# A nanobody against a TF-B3 domain-containing protein

The target was a TF-B3 domain-containing protein from Byttnerioideae.

Target sequence: MTLFSKPLTKSDVEKSLLIPTHSFNTLPLEEGQFFNMNVVDSAGNAWTFPCFIQQNNDEIKGPSVISVGWLKFLHNKDVRVGDTVFLYQISLDDNCTGTQFRIEVKRKIRLLGQDIWAAVDQ

Starting nanobody, numbered sequentially along the chain: QVQLVESGGGLVQPGGSLRLSCAASGFTLSDYYTIWVRQAPGKGPEWIAYIKSGGRLNRDDSTKGRFTISRDNAKNTLYLQMTSLKPEDTALYYCARDQDEDDPKEYRGPGTQVTVSS

Computed backbone of the complex, before any changes:
Amino acid sequence: MTLFSKPLTKSDVEKSLLIPTHSFNTLPLEEGQFFNMNVVDSAGNAWTFPCFIQQNNDEIKGPSVISVGWLKFLHNKDVRVGDTVFLYQISLDDNCTGTQFRIEVKRKIRLLGQDIWAAVDQ
Amino acid sequence: QVQLVESGGGLVQPGGSLRLSCAASGFTLSDYYTIWVRQAPGKGPEWIAYIKSGGRLNRDDSTKGRFTISRDNAKNTLYLQMTSLKPEDTALYYCARDQDEDDPKEYRGPGTQVTVSS
Repeated sequence: MTLFSKPLTKSDVEKSLLIPTHSFNTLPLEEGQFFNMNVVDSAGNAWTFPCFIQQNNDEIKGPSVISVGWLKFLHNKDVRVGDTVFLYQISLDDNCTGTQFRIEVKRKIRLLGQDIWAAVDQ
Repeated sequence: QVQLVESGGGLVQPGGSLRLSCAASGFTLSDYYTIWVRQAPGKGPEWIAYIKSGGRLNRDDSTKGRFTISRDNAKNTLYLQMTSLKPEDTALYYCARDQDEDDPKEYRGPGTQVTVSS
């Protein structure tokens, strides 16, 4: 099940991935908290992303965002601004050290009158 | 002036092999994300394999390791080595390049037909 997807901005690629907290409505997330997000990439490699929950200062009552420290994951990958990240929740029990996620990055390529999602991994 | 031209297709028996070539001109292949895509009659396009702008190949699991993408930078040519071909591999095969920013144009060749039949 896809929890979240978005086209990557320059800030996402150079600093940290920003995710709206409402993508994780099943978790009790509070502003100012740190947590680790455990993900598996499309090659099967496991990663742990440090995350920080911060207030969106552009809206007084707006939703918080999760700042995801993922630059190690981007190292050696041909990911660029405009690629789309997909995050899936796959944890079904607590034996996997809490919630487990799968991450993919894909590039949209227009061919033959259609959009093709091509993998951008490894 | 960007051009991509595929060749090497043809009729082959099941279990056979083919090597497709894609000659590129008007740009340097190693500067771009480049891919092989196929389209069977009546079906949508299917991504097969890609090679990174400066790096190594990746491939889709649908070919189960039967297809290998490679690039010869000196000849500015992309290859697809296909082995253990099956009738379901029958399709028009295209090589394609990623778009430049602000350019909606498709960068692909006219395709080369691969037909696998007994």

All structures and outcomes described here were computational predictions, and none was tested by experiment.

## Step 1: Glu106Leu

The starting nanobody served as the first lead. Its CDR3 residue Glu106 lay against target Arg110 and Leu111 and hydrogen-bonded to the backbone of Leu112 and Gly113. In terms of predicted binding, Glu106Leu was a step backward. The variant could not be placed reliably, possibly because leucine gave up those hydrogen bonds without adding enough packing.

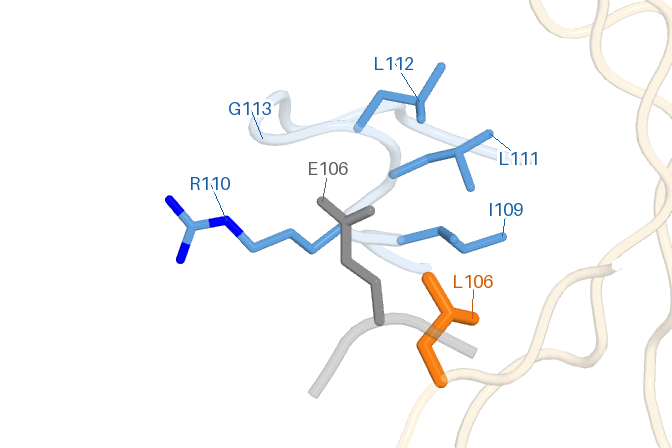
Glu106Leu, with the old side chain in gray, the new one in orange and target residues Ile109 to Gly113 in blue. Here and below, any dashes link polar atoms that lie close in one sampled model; the discussion ignores those that don't recur across predictions.

## Step 2: Glu106Asn

The same backbone-bonding glutamate became a shorter, neutral amide. Glu106Asn brought essentially no predicted change from the current lead. Asn106 hydrogen-bonded to the backbone of target Arg110, while binder Arg108 lost contact with target Leu111. The new bond may have offset the losses, but the substitution was not kept.

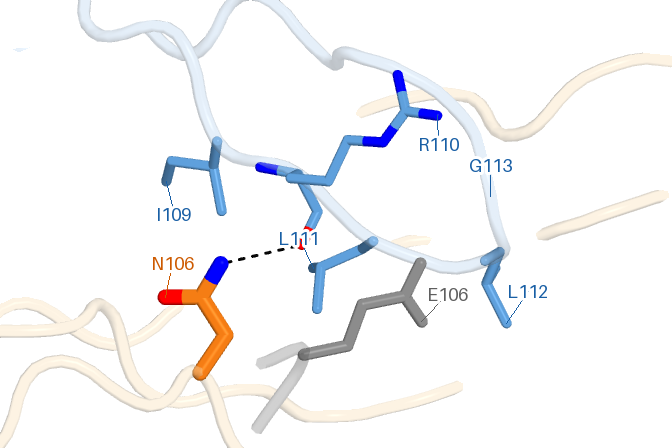
Glu106Asn beside target Arg110, Leu111, Leu112 and Gly113.

## Step 3: Lys52Tyr and Ala96Phe

Lys52 in CDR2 touched target Asp78 and hydrogen-bonded to the backbone of Asn76 and Gln122; Ala96 in CDR3 touched target Leu111. With aromatic rings at both positions, the nanobody was predicted to be a looser partner. No dependable pose emerged. Crowding was plausible, although neither substitution was examined alone.

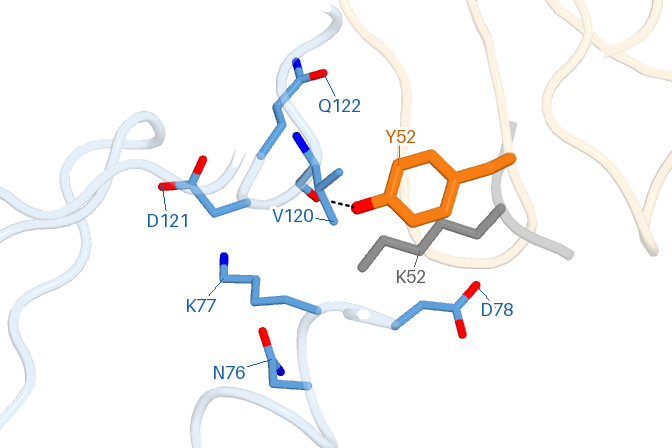
Lys52Tyr near target Asn76, Asp78 and Gln122.

## Step 4: Gln99Tyr

Gln99 in CDR3 only grazed target Arg80 and Arg110. The computed effect of Gln99Tyr was unfavorable for binding. The variant's placement was uncertain, and the glutamine's faint contacts did not explain the loss.

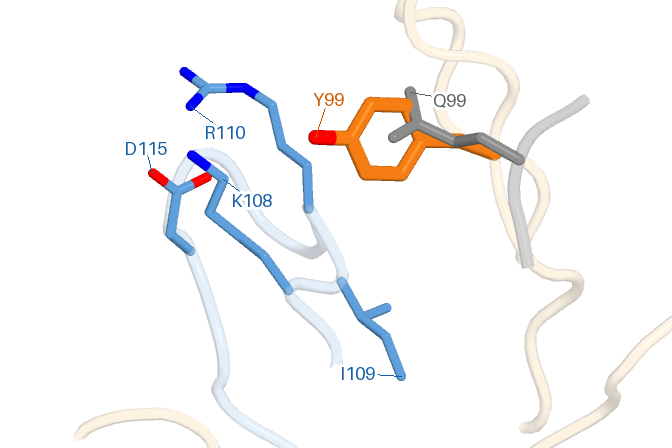
Gln99Tyr with target Lys108, Ile109, Arg110 and Asp115.

## Step 5: Glu106Asp

Glu106Asp kept the charge but shortened the side chain that reached the backbone of target Leu112 and Gly113. The predicted verdict for binding was impairment, with no well-defined complex. Aspartate may have fallen short of that backbone and, unlike the similarly sized asparagine, had no side-chain donor for an alternative hydrogen bond.

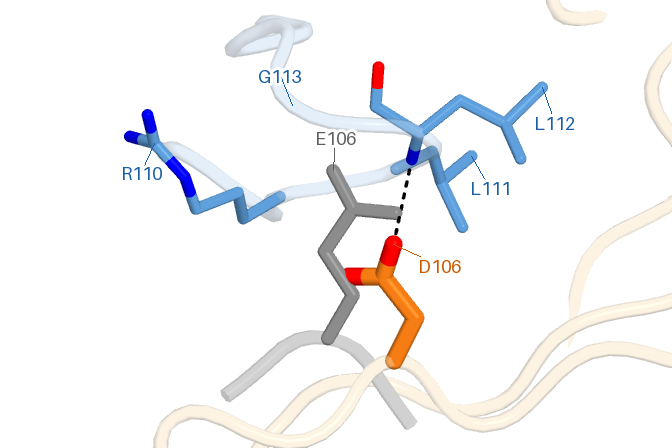
Glu106Asp alongside target residues Arg110 to Gly113.

## Step 6: Ser53Asp and Asp98Ser

Ser53 in CDR2 hydrogen-bonded to target Asp78, and Asp98 in CDR3 formed salt bridges with target Arg80 and Arg107. Following both substitutions, modelled binding was reduced and the pose was unreliable. Placing an acid beside the target's aspartate, removing one from its arginines, or both could have been responsible.

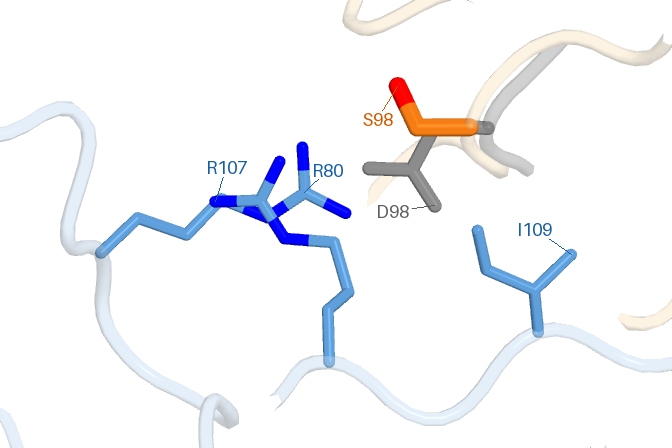
Asp98Ser laid onto the earlier design's pose, with target Arg80, Arg107 and Ile109.

## Step 7: Tyr50Pro and Glu106Tyr

Tyr50 in CDR2 rested on target Ala119, while binder Glu106 engaged the target stretch from Arg110 to Gly113. For predicted binding, replacing them with proline and tyrosine was a setback. New contacts could not be assigned. Proline may have distorted the CDR2 backbone, but its effect was not isolated.

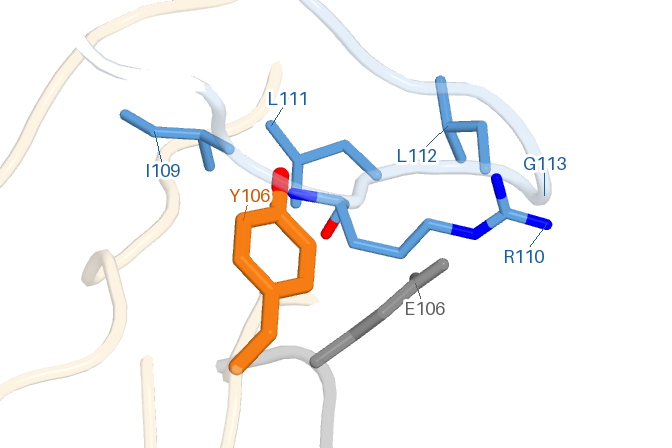
Glu106Tyr laid onto the earlier design's pose, beside target residues Ile109 to Gly113.

## Step 8: Asp98Glu

Asp98Glu lengthened the CDR3 acid that paired with target Arg80 and Arg107. The prediction showed no appreciable change from the current lead, which was retained. Glu98 preserved both salt bridges, suggesting that charge mattered more here than exact reach.

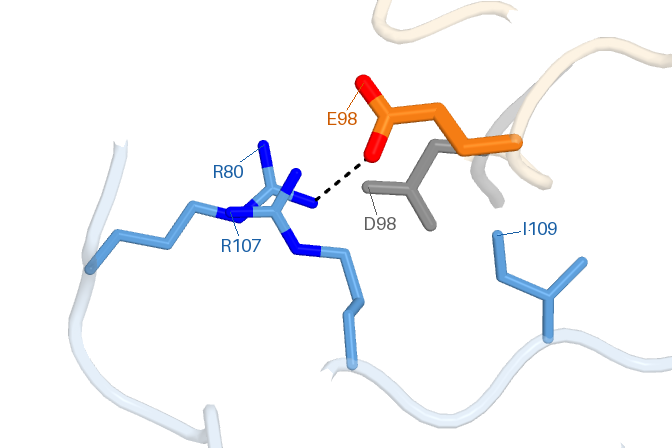
Asp98Glu with target Arg80, Arg107 and Ile109.

## Step 9: Ser53Met and Glu106Ser

These substitutions replaced two hydrogen-bonding side chains, Ser53 facing target Asp78 and Glu106 facing the target backbone at Leu112 and Gly113. The target was expected to find this variant a looser partner. No trustworthy arrangement was obtained, perhaps because polar contacts were weakened in CDR2 and CDR3 at once.

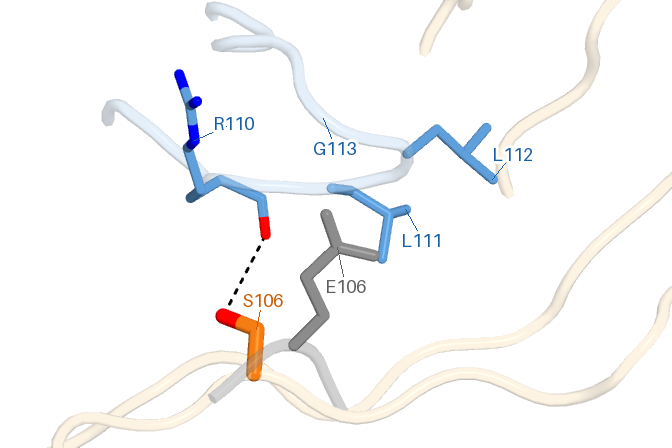
Glu106Ser next to target residues Arg110 to Gly113.

## Step 10: Lys52Ser

Lys52Ser removed the long, charged side chain that reached target Asn76, Asp78 and Gln122. Its computed effect on binding was roughly neutral, and it was not carried forward. Ser52 only brushed target Asp78, and binder Tyr33 lost its hydrogen bond to the backbone of target Ala119. The lysine's contacts therefore seemed dispensable.

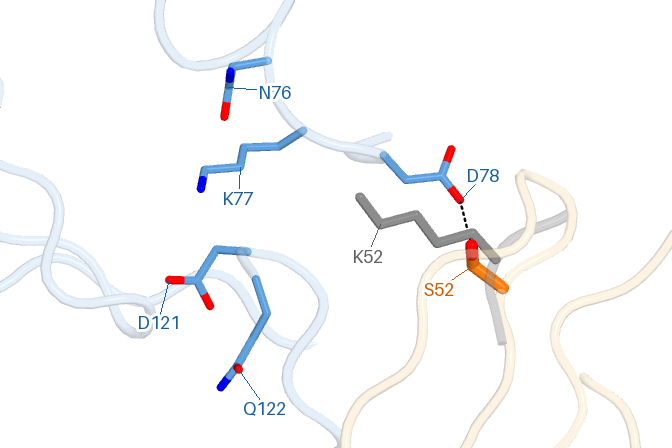
Lys52Ser near target Asn76, Asp78 and Gln122.

## Step 11: Tyr50Lys and Ala96Phe

Binder Tyr50, against target Ala119, became lysine, and binder Ala96, against target Leu111, became phenylalanine. The modelled verdict was impaired binding, without a credible pose. Both variants containing Phe96 had now lost ground, hinting at limited room there, although each carried another substitution that could have been responsible.

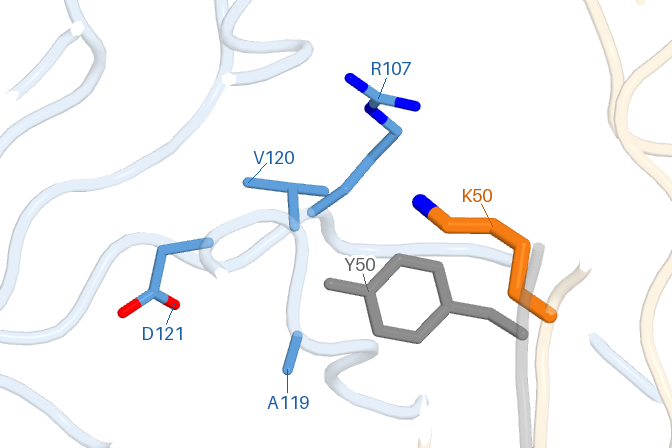
Tyr50Lys with target Arg107, Ala119, Val120 and Asp121.

## Step 12: Tyr33Phe and Lys52Val

Tyr33 in CDR1 contacted target Ile109, Ala118 and Val120 and hydrogen-bonded to the backbone of Ala119. It lost its hydroxyl, while binder Lys52, beside target Asp78, became valine. Following these substitutions, predicted binding was enhanced, and the variant became the current lead.

Phe33 lay against target Arg107 and Ile109, and Val52 against target Asp78. Binder Tyr50 gained contact with target Ala118, and binder Asn58 bonded to the backbone of target Ala119, although binder Asp98 lost its salt bridge to target Arg107. The smaller side chains may have let the loops settle differently, but neither could be credited alone.

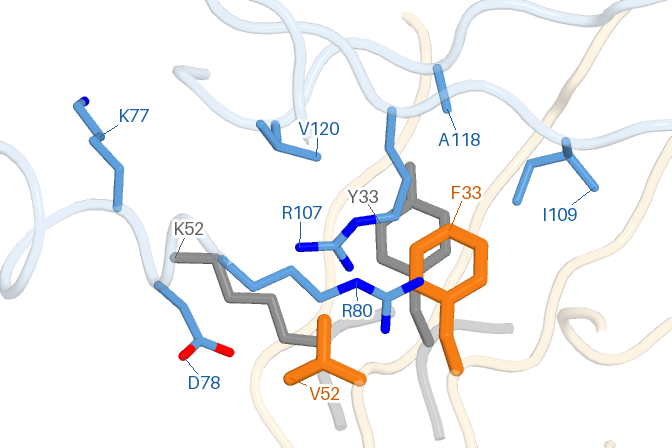
Tyr33Phe and Lys52Val among target Asp78, Arg107, Ile109, Ala118 and Val120.

## Step 13: Leu57Ile and Glu106Tyr

Leu57 in CDR2 had no persistent target contact, whereas Glu106 still lay along target Arg110 to Gly113. In terms of predicted binding, Leu57Ile with Glu106Tyr was an improvement, and both were carried forward.

Ile57 likewise made no lasting contact, while Tyr106 packed against target Ile109 and Leu111. Binder Phe33 lost contact with target Arg107, and binder Tyr50 with target Ala118. Aromatic packing on the hydrophobic strand was a plausible, unproven explanation. The loss seen with Tyr106 in step 7 thus probably reflected the accompanying proline or the earlier background.

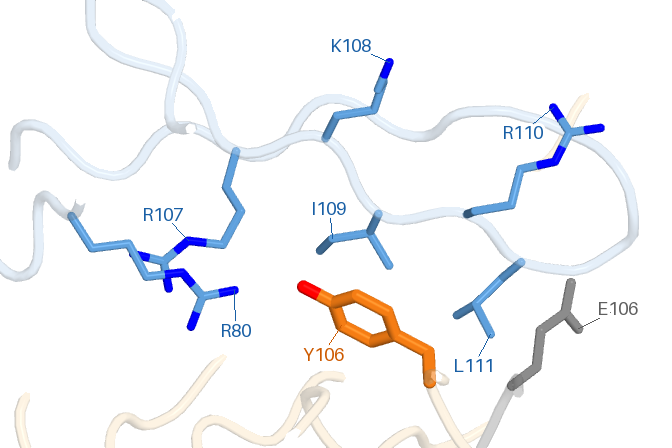
Glu106Tyr, with the old binder laid onto the new pose, near target Ile109, Arg110 and Leu111.

## Step 14: Asp98Gln

In the current lead, Asp98 formed a salt bridge with target Arg80. Replacing it with neutral glutamine produced a large predicted regression and left the pose unresolved. Since similarly sized glutamate had been tolerated earlier, loss of the negative charge was the likely cause.

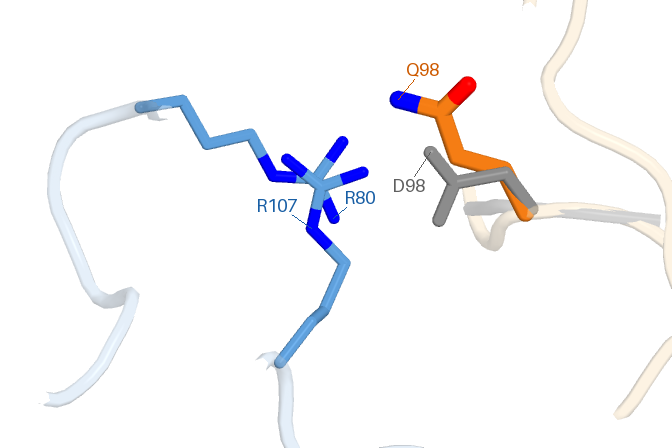
Asp98Gln laid onto the earlier design's pose, with target Arg80 and Arg107.

## Step 15: Tyr50Ile and Gln99Glu

Binder Tyr50 now hydrogen-bonded to the backbone of target Ala119 and touched Val120, while binder Gln99 skimmed target Arg80. With isoleucine and glutamate in their places, the nanobody was predicted to be a far looser partner and could not be positioned reliably. Isoleucine's inability to form a side-chain hydrogen bond may have mattered, but position 99 had also been sensitive to substitution.

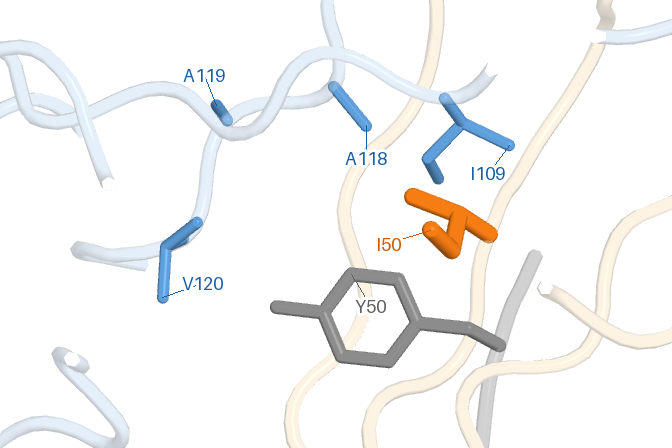
Tyr50Ile beside target Ile109, Ala118, Ala119 and Val120.

## Step 16: Ile35Met and Arg56Asp

Ile35 in CDR1 made marginal contact with target Ile109. Arg56 in CDR2 hydrogen-bonded to the backbone of target Asn76 and formed a salt bridge with Asp78. The computed effect of the two substitutions was strongly unfavorable, with no settled binding geometry. Charge reversal beside target Asp78 was a likely contributor, although an effect of methionine could not be excluded.

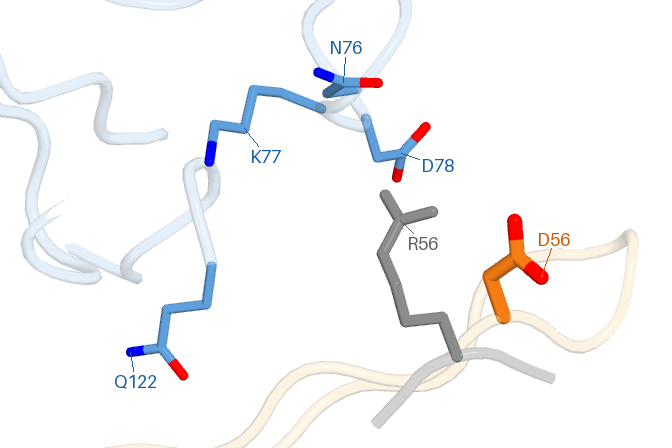
Arg56Asp with target Asn76, Lys77, Asp78 and Gln122.

## Step 17: Tyr50Asn

Tyr50Asn put a small amide in place of the ring that touched target Val120 and bonded to the backbone of Ala119. The predicted verdict was improvement, making this variant the current lead.

Asn50 kept the backbone bond. Binder Phe33 gained contact with target Val120, and binder Asn58 with target Ala119. Against this, binder Trp47 lost contacts with target Ile116 and Trp117, and binder Arg56 approached the like-charged target Lys77. A compact polar residue may have preserved the hydrogen bond while letting its neighbors close in.

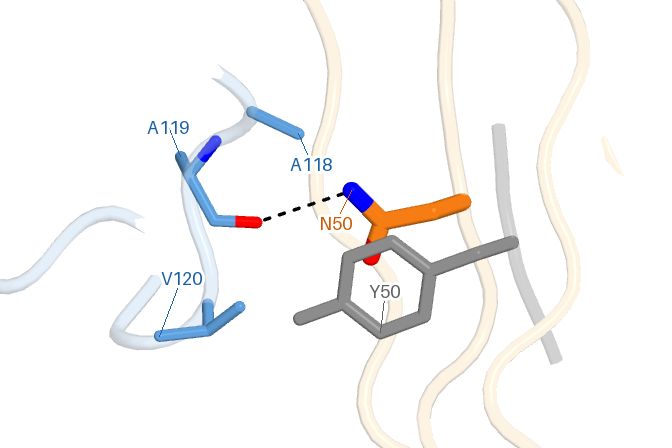
Tyr50Asn next to target Ala118, Ala119 and Val120.

## Step 18: Tyr106Phe

In the current lead, Tyr106 lay against target Ile109 and Arg110 and hydrogen-bonded to the backbone of Lys108. Following Tyr106Phe, modelled binding was essentially unaltered, and tyrosine was retained. Phe106 contacted target Ile109 and Leu111, while binder Ala96 lost touch with that leucine. The ring apparently mattered more than its hydroxyl.

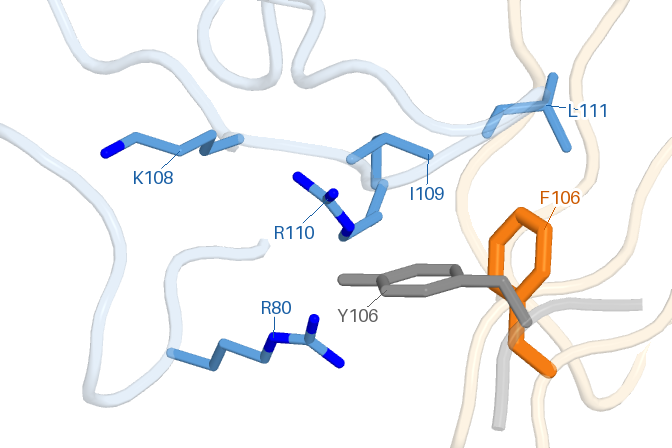
Tyr106Phe with target Lys108, Ile109, Arg110 and Leu111.

## Step 19: Val52Thr

Binder Val52 rested against target Asp78, and threonine exchanged one of its methyl groups for a hydroxyl. The computed effect was favorable for binding, and the substitution was kept. Thr52 hydrogen-bonded to target Asp78 and packed against both it and Val120, while binder Asp98 gained contact with target Ile109. Threonine probably retained valine's fit while giving the carboxylate a polar partner.

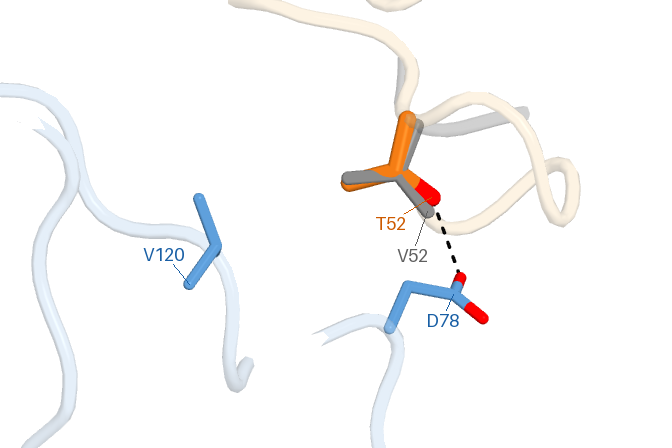
Val52Thr with target Asp78 and Val120.

## The design with Tyr33Phe, Tyr50Asn, Lys52Thr, Leu57Ile and Glu106Tyr

The lead after step 19 was the best design overall. Its predicted binding was far better than that of the starting nanobody, and its interface was modelled with confidence.

Final sequence: QVQLVESGGGLVQPGGSLRLSCAASGFTLSDYFTIWVRQAPGKGPEWIANITSGGRINRDDSTKGRFTISRDNAKNTLYLQMTSLKPEDTALYYCARDQDEDDPKYYRGPGTQVTVSS

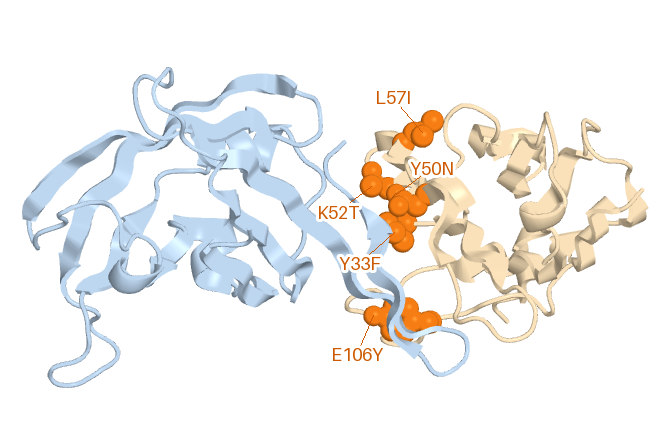
The whole final complex, with the target in pale blue, the binder in pale orange and side chains differing from the start as orange spheres.

## What the predictions favored

The clearest preference was for an acid at binder position 98, which paired with target Arg80 and Arg107 in the final model. Nearby, the best designs placed aromatic rings against target Ile109: phenylalanine at binder position 33 and tyrosine or phenylalanine at 106. Both positions first changed in paired substitutions, so their individual contributions remained uncertain.

In CDR2, the predictions favored compact hydrogen-bonding side chains, with Asn50 facing the backbone of target Ala119 and Thr52 facing target Asp78. Binder Arg56, Asn58 and Arg59 added hydrogen bonds along the target's C-terminal residues.

Binder Val37, Gln39, Pro45, Tyr94, Ala96 and Arg108 covered the hydrophobic patch of target Leu111, Leu112 and Ile116, while binder Trp47 lay on target Ala118 and Ala119. Of these, only Ala96 was varied.

The predictions argued against neutralizing binder position 98, against tyrosine at 99 and, in the starting background, against leucine or aspartate at 106. Paired substitutions gave more tentative warnings against bulk at 96, against proline, lysine or isoleucine at 50, and against acids at 53 or 56, close to target Asp78.